Biochemist: What is the target, and where does the antibody sit on it?

Structural biologist: It is a DUF4327 family protein from unclassified Cyanobacteriota, possibly just one domain. The site is mostly helical, with hydrophobic side chains flanked by charged ones.

Biochemist: Here is the target sequence: MSQQVAHPMEKFQRQVRSLVQSKLVKPTDSLWKIALLFGEEWSFWKRELEDFGFSMQDPISELLLVETWEEAE

And the starting antibody Fv: VH: EVQLVQSGAEVKKPGSSVKVSCKASGGTFSDSAISWVRQAPGQGLEWMGGYRLFTGVPNYAQKFQGRVTITADESTSTAYMELSSLRSEDTAVYYCARDIDDDESPFGFLTYFFAYWGQGTLVTVSS VL: DIQMTQSPSSLSASVGDRVTITCRASQSVLTFLNWYQQKPGKAPKLLIYDTDKLESGVPSRFSGSGSGTDFTLTISSLQPEDFATYYCQQSLFSRSTFGQGTKLEIK

Structural biologist: Numbering runs sequentially along each chain. HC and LC mark the heavy and light chains, and unlabelled residues are the target's. Every structure and change in binding here is predicted, not measured.

Biochemist: The first round changes HC D to Q at position 101, HC F to Y at position 109 and LC F to S at position 93. What happens?

Structural biologist: HC D101 has no steady contact. HC F109 lies against K11, F12, Q15, F38 and W45, and LC F93 against L36 and L37. Predicted binding is reduced. No reliable pose emerges, but added polarity at those hydrophobic contacts may be costly.

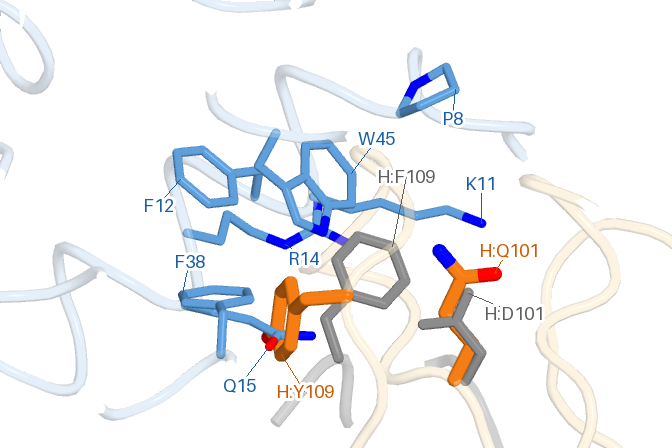
HC F to Y at position 109 and D to Q at position 101, overlaid on the earlier pose near F12 and W45, with old side chains gray, new ones orange and target residues blue. Only one of the repeated predictions is pictured each time, with dashes for its possible hydrogen bonds; some don't hold up in repeat predictions, and the text doesn't count them.

Biochemist: What about HC T to S at position 55 and P to A at position 58?

Structural biologist: HC T55 rests on F44, while HC P58 only grazes E40. The variant ranks lower. Its placement is uncertain, though losing proline could loosen the CDR-H2 loop.

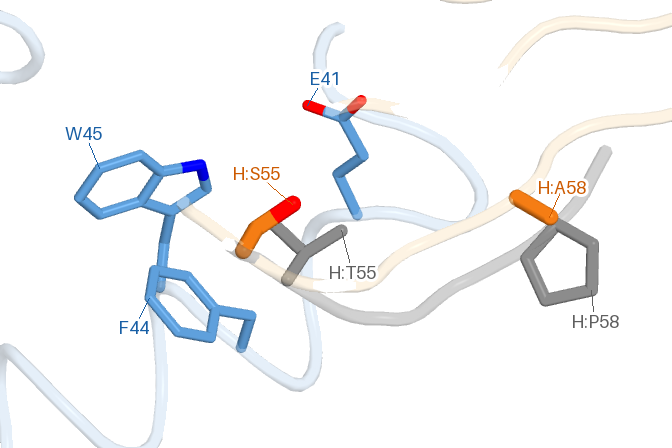
HC T to S at position 55 and P to A at position 58, near E41 and F44.

Biochemist: And HC F to I at position 54, T to S at position 55 and P to R at position 58?

Structural biologist: Besides the contacts just described, HC F54 covers F44 and W45. Predicted binding is essentially unchanged. HC I54 meets P8 and W45, HC S55 keeps F44 and hydrogen-bonds to E41, and HC R58 finds no steady partner. Serine is evidently tolerable in this combination. The starting design remains the current lead.

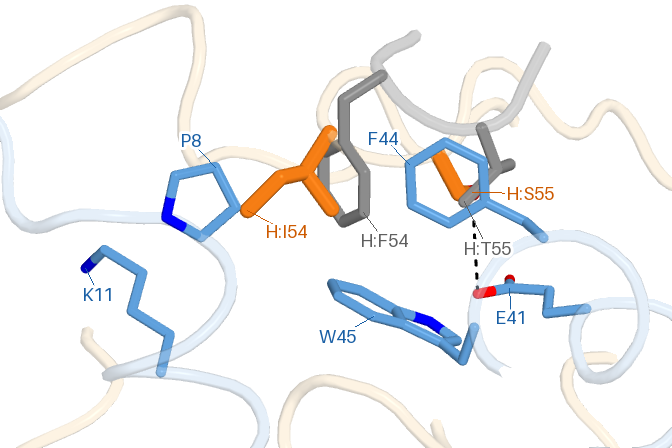
HC F to I at position 54 and T to S at position 55, near P8, E41 and W45.

Biochemist: Next come HC D to R at position 101, HC F to S at position 109 and LC L to I at position 30.

Structural biologist: Only HC F109 is well engaged, around F12 and W45; LC L30 brushes L24 and L37. Predicted affinity falls. There is no trustworthy pose, but serine is probably too small and polar to replace that ring.

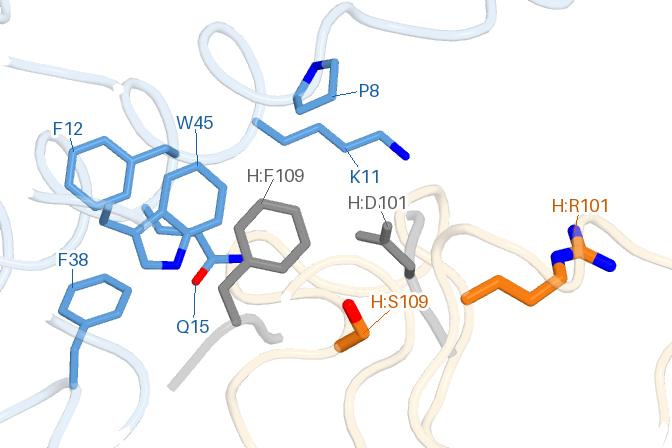
HC F to S at position 109 and D to R at position 101, overlaid on the earlier pose near F12 and W45.

Biochemist: How about HC D to G at position 101, F to L at position 107 and F to E at position 109?

Structural biologist: HC F107 sits on S18 and L19, next to the patch HC F109 covers. This variant is predicted to bind more weakly, with no dependable pose. Burying a charge among aromatics is a plausible cause, although every substitution of HC F109 so far also alters HC D101.

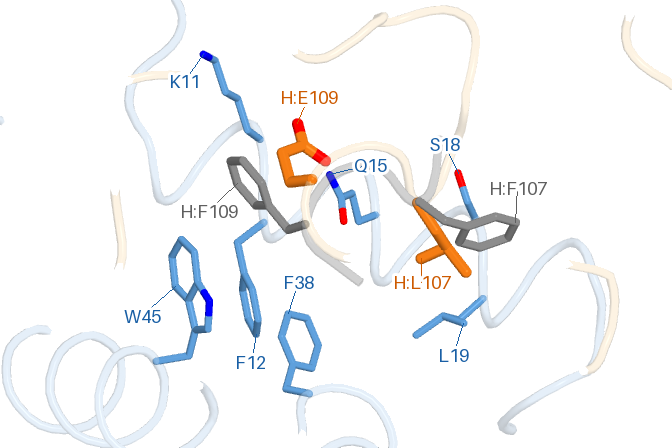
HC F to E at position 109 and F to L at position 107, overlaid on the earlier pose near F12 and L19.

Biochemist: Then HC V to I at position 57, HC L to F at position 110 and LC S to G at position 94?

Structural biologist: HC V57 touches E41, LC S94 hydrogen-bonds to it, and HC L110 contacts L19, L37 and F38. Predicted affinity rises, making this the current lead. HC I57 extends to E40 and F44, and HC F110 additionally reaches Q15 and I34. Fuller packing may outweigh the loss of the serine's hydrogen bond and of the salt bridge from HC D31 to K11.

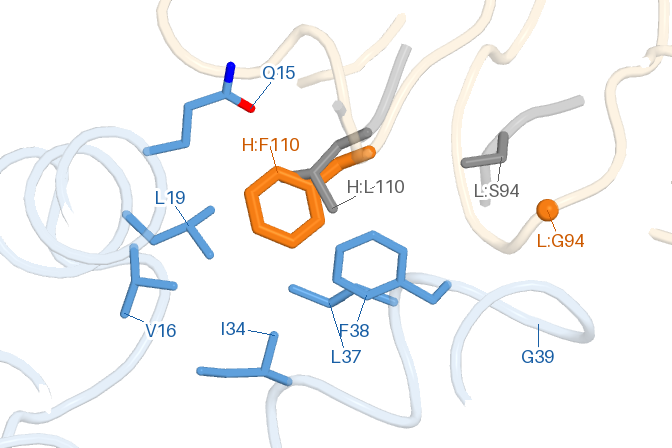
HC L to F at position 110 and LC S to G at position 94, near L19, I34 and F38.

Biochemist: What follows from HC R to I at position 52, LC L to G at position 30 and LC F to Y at position 93?

Structural biologist: HC R52 forms a salt bridge with E41, and LC L30 skims L24 and L37. LC F93 leans on L36, with a backbone hydrogen bond to L37. The design ranks far lower. It cannot be placed reliably, but isoleucine cannot balance the charge on E41, a likely penalty.

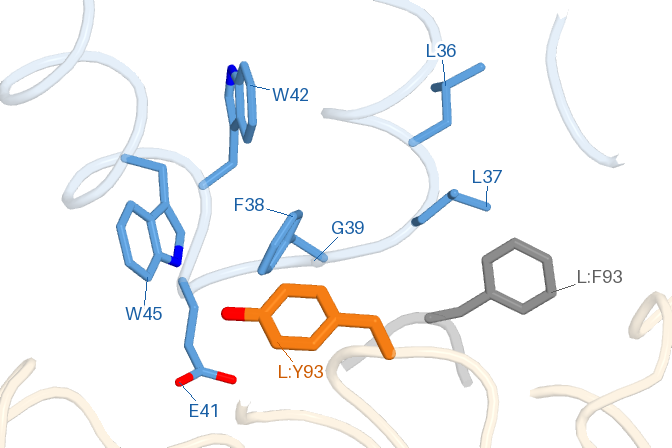
LC F to Y at position 93, overlaid on the earlier pose near L36 and L37.

Biochemist: And HC D to E at position 102 with S to H at position 105?

Structural biologist: HC D102 makes a backbone hydrogen bond to Q15, which HC S105 hardly touches. Predicted binding is improved, and both mutations enter the current lead. The new residues only graze Q15, so their contacts don't explain it. The HC D31 salt bridge to K11 returns, perhaps an indirect effect.

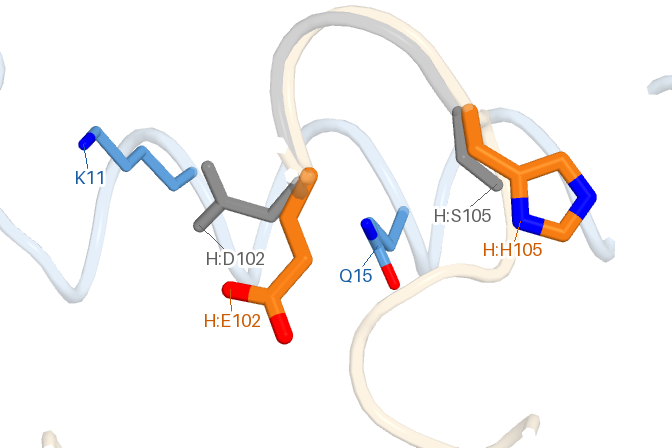
HC D to E at position 102 and S to H at position 105, near K11 and Q15.

Biochemist: Now HC R to W at position 52, F to S at position 54 and P to S at position 58.

Structural biologist: HC R52 pairs with E41, HC F54 rests on W45, and HC P58 is marginal at E40. Predicted affinity falls steeply, and no convincing pose forms. Removing the arginine is again suspect, though not tested alone.

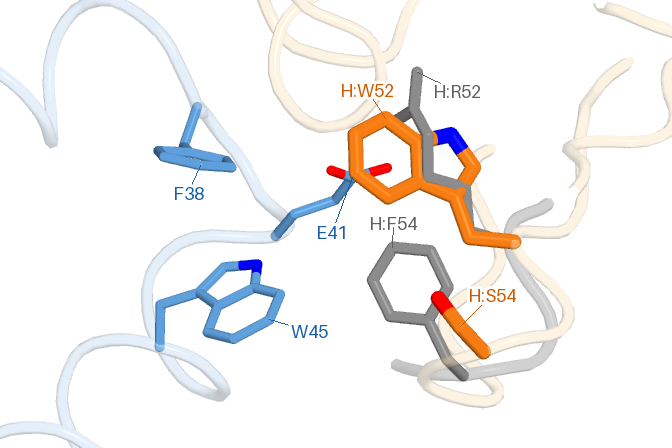
HC F to S at position 54 and R to W at position 52, near E41 and W45.

Biochemist: What of HC D to I at position 31, F to I at position 54 and F to M at position 109?

Structural biologist: These hold K11, W45 and the patch around F12, respectively. The variant ranks about level, so the current lead stays. HC I31 gives up the salt bridge, HC I54 adds P8, and HC M109 keeps the ring's contacts and the backbone hydrogen bond to Q15. A sizeable nonpolar side chain seems sufficient there.

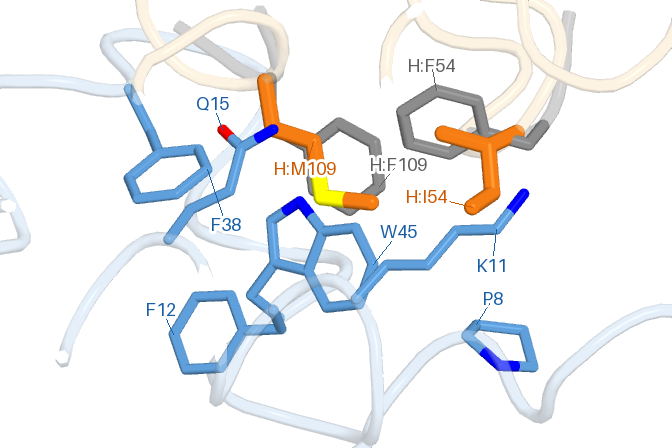
HC F to M at position 109 and F to I at position 54, near P8, F12 and W45.

Biochemist: Suppose F goes to L at both HC position 110 and LC position 93?

Structural biologist: HC F110 nestles against L19, L37 and F38, and LC F93 against L36. Predicted affinity is lower. HC L110 keeps the same partners, but LC L93 only skims L36, and HC T55 loses its hold on E41. Leucines may fill these spaces less well.

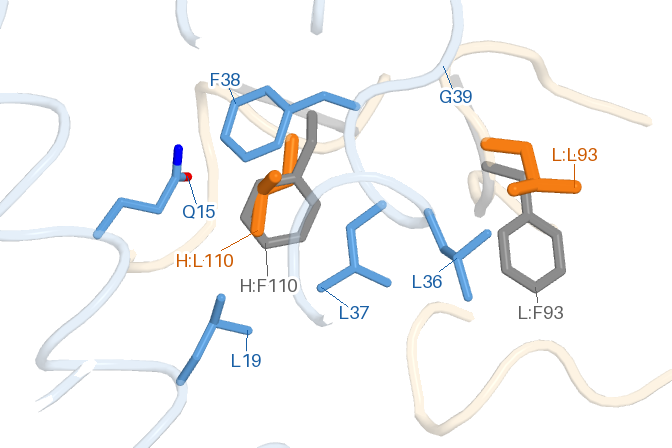
F to L at HC position 110 and LC position 93, near L19, L36 and F38.

Biochemist: And HC F to M at position 54, F to L at position 107 and F to W at position 110?

Structural biologist: Those rings cover, in order, W45, the S18 and L19 surface, and the hollow by F38. Predicted binding is sharply reduced. HC M54 adds K11 and HC L107 keeps its partners. HC W110 reaches F12, Q15, V16 and I34 but leaves L37, while HC N59 loses its hydrogen bond to E41. Tryptophan may be too bulky, despite its extra contacts.

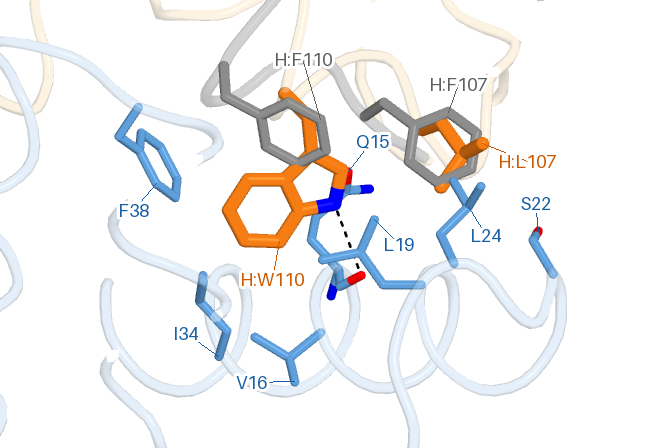
HC F to W at position 110 and F to L at position 107, near V16, L19 and F38.

Biochemist: Next is HC I to V at position 57 with F to I at position 110.

Structural biologist: HC I57 spans E40, E41 and F44, and HC F110 sits among L19, L37 and F38. The pair ranks lower. HC V57 no longer reaches F44, while HC I110 keeps the same neighbours. Both are smaller, so looser packing is a reasonable inference.

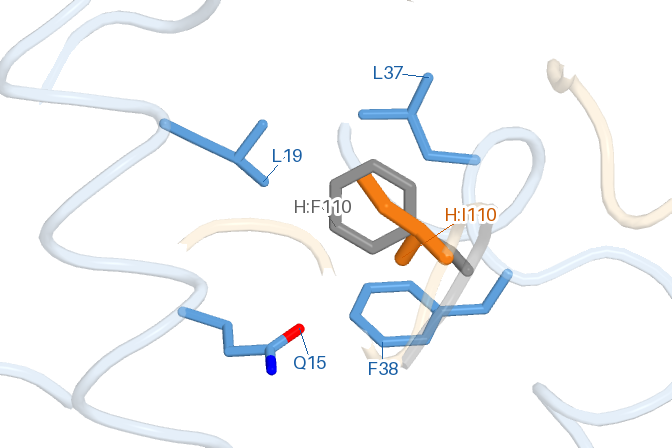
HC F to I at position 110, near L19, L37 and F38.

Biochemist: What about HC F to Q at position 54 and LC F to H at position 93?

Structural biologist: The old rings lie on W45 and L36, respectively. This design is predicted to bind more tightly and becomes the current lead. HC Q54 contacts P8 and W45, and LC H93 hydrogen-bonds to the backbone of L36. These spots may be exposed enough to suit polar groups.

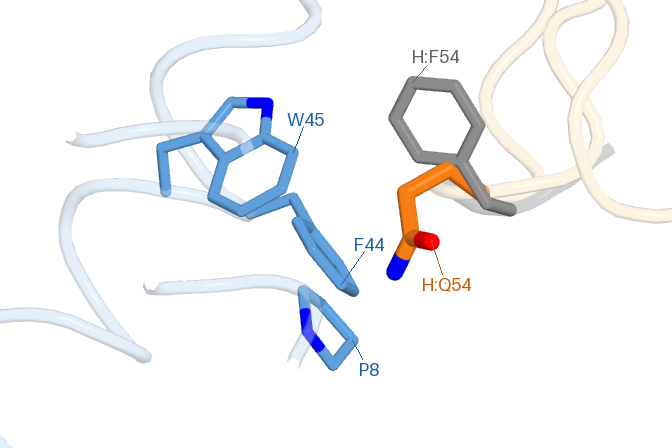
HC F to Q at position 54, near P8 and W45.

Biochemist: Then HC T to I at position 55, HC F to L at position 107 and LC F to Y at position 32?

Structural biologist: HC T55 hydrogen-bonds to E41 and lies against F44 and W45. HC F107 covers S18 and L19, and LC F32 touches L24. Predicted affinity is much lower. The pose is unresolved, but losing the threonine hydroxyl could contribute.

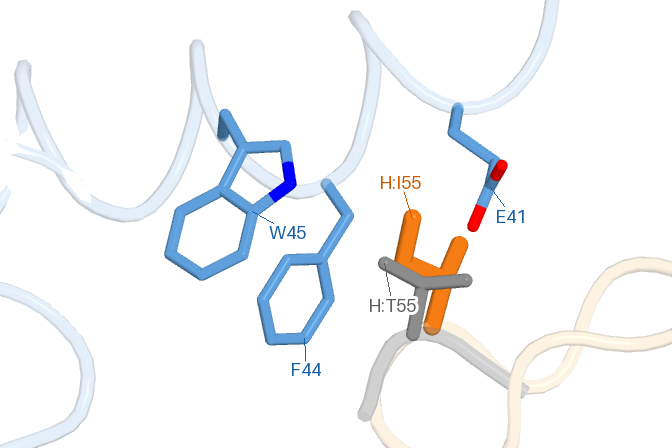
HC T to I at position 55, overlaid on the earlier pose near E41, F44 and W45.

Biochemist: How do HC D to S at position 103, HC F to L at position 110 and LC R to K at position 95 fare?

Structural biologist: HC D103 has a salt bridge to R14, HC F110 contacts Q15, L19, L37 and F38, and LC R95 brushes E40. The variant is predicted to bind far more weakly. HC S103 and LC K95 have no steady partners, and HC L110 misses Q15. Lost charge pairing probably compounds thinner packing.

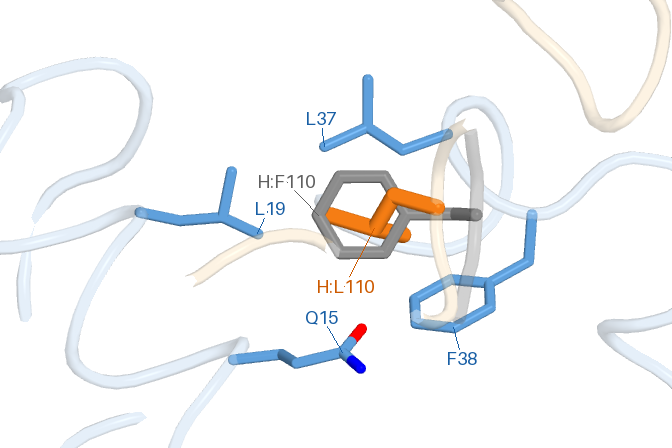
HC F to L at position 110, near Q15, L19 and F38.

Biochemist: And HC T to I at position 55, F to I at position 107 and G to R at position 108?

Structural biologist: HC T55 bonds to E41, HC F107 rests on S18 and L19, and the HC G108 backbone bonds to Q15. Predicted affinity falls a long way. HC I55 still packs but loses its hydrogen bond. HC I107 trades its packing for a backbone bond to Q15, and HC R108 merely leans on Q15. The salt bridge to R14 also disappears, suggesting a disturbed CDR-H3 loop.

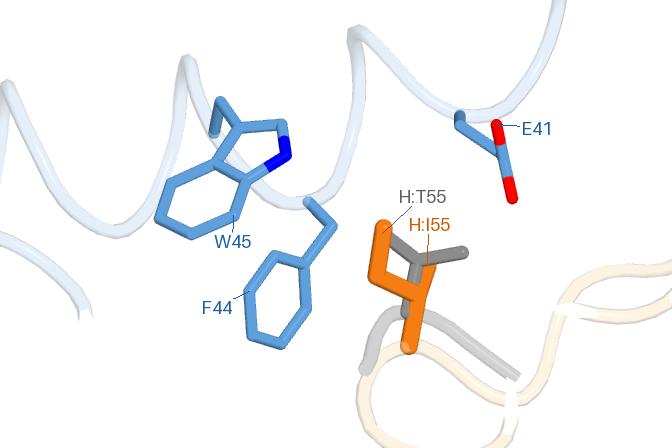
HC T to I at position 55, near E41, F44 and W45.

Biochemist: What about HC F to L at position 113, LC T to F at position 31 and LC H to F at position 93?

Structural biologist: HC F113 has no steady contact, LC T31 grazes L24, and LC H93 bonds to the L36 backbone. Predicted binding is improved, giving a new current lead. LC F31 settles onto S22 and L24, LC F93 packs against L36 again, and HC L113 stays off the target. The HC H105 and HC P106 backbones gain hydrogen bonds to Q15. Added cover around L24 may help, and the histidine appears dispensable.

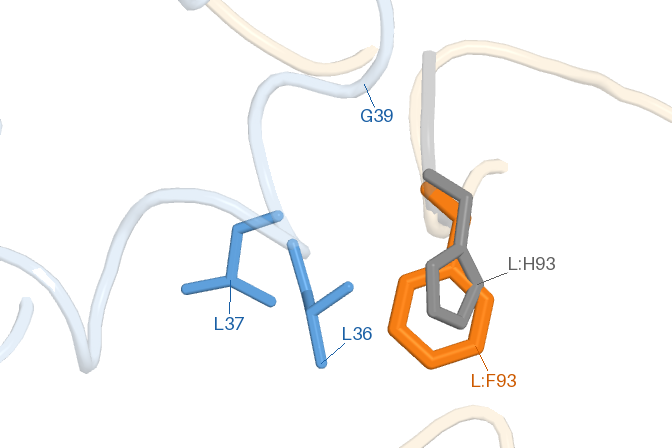
LC H to F at position 93, near L36 and L37.

Biochemist: Which design is best overall?

Structural biologist: That last one: VH: EVQLVQSGAEVKKPGSSVKVSCKASGGTFSDSAISWVRQAPGQGLEWMGGYRLQTGIPNYAQKFQGRVTITADESTSTAYMELSSLRSEDTAVYYCARDIDEDEHPFGFFTYLFAYWGQGTLVTVSS VL: DIQMTQSPSSLSASVGDRVTITCRASQSVLFFLNWYQQKPGKAPKLLIYDTDKLESGVPSRFSGSGSGTDFTLTISSLQPEDFATYYCQQSLFGRSTFGQGTKLEIK

It carries new residues at HC Q54, I57, E102, H105, F110 and L113, and at LC F31 and G94. Its predicted affinity is far higher than the start's, with moderate confidence in the modelled interface.

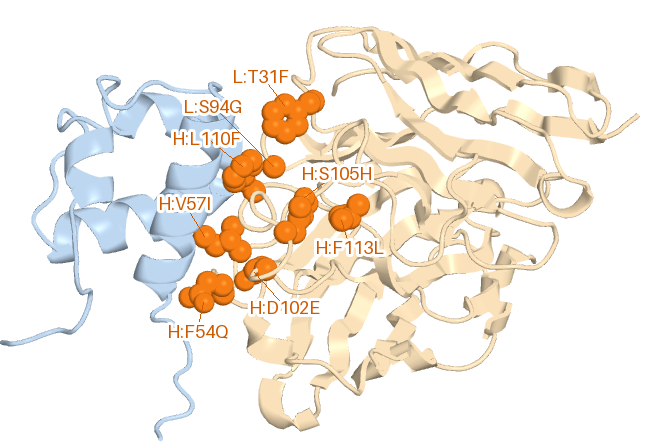
The whole final complex, target pale blue and antibody pale orange, with side chains that differ from the start as orange spheres.

Biochemist: So what does this target want from a binder?

Structural biologist: Mutations always come in groups, so single-position preferences are inferences. The predictions favor a hydrophobic CDR-H3 core: HC F107 on S18 and L19, phenylalanine or methionine at HC position 109 against F12 and W45, and HC F110 among L19, L37 and F38, with the loop's backbone hydrogen-bonding to Q15. Around it, they favor HC R52, T55 and N59 as polar partners for E41, HC I57 packing alongside, HC D103 opposite R14, and LC F31 and F32 over L24. HC position 54 accepts phenylalanine, isoleucine or glutamine, and LC position 93 phenylalanine or histidine. They disfavor polar replacements for HC F109, smaller or larger ones for HC F110, aliphatic ones for HC F107, and stripping E41 or R14 of their side-chain partners at HC positions 52, 55 and 103.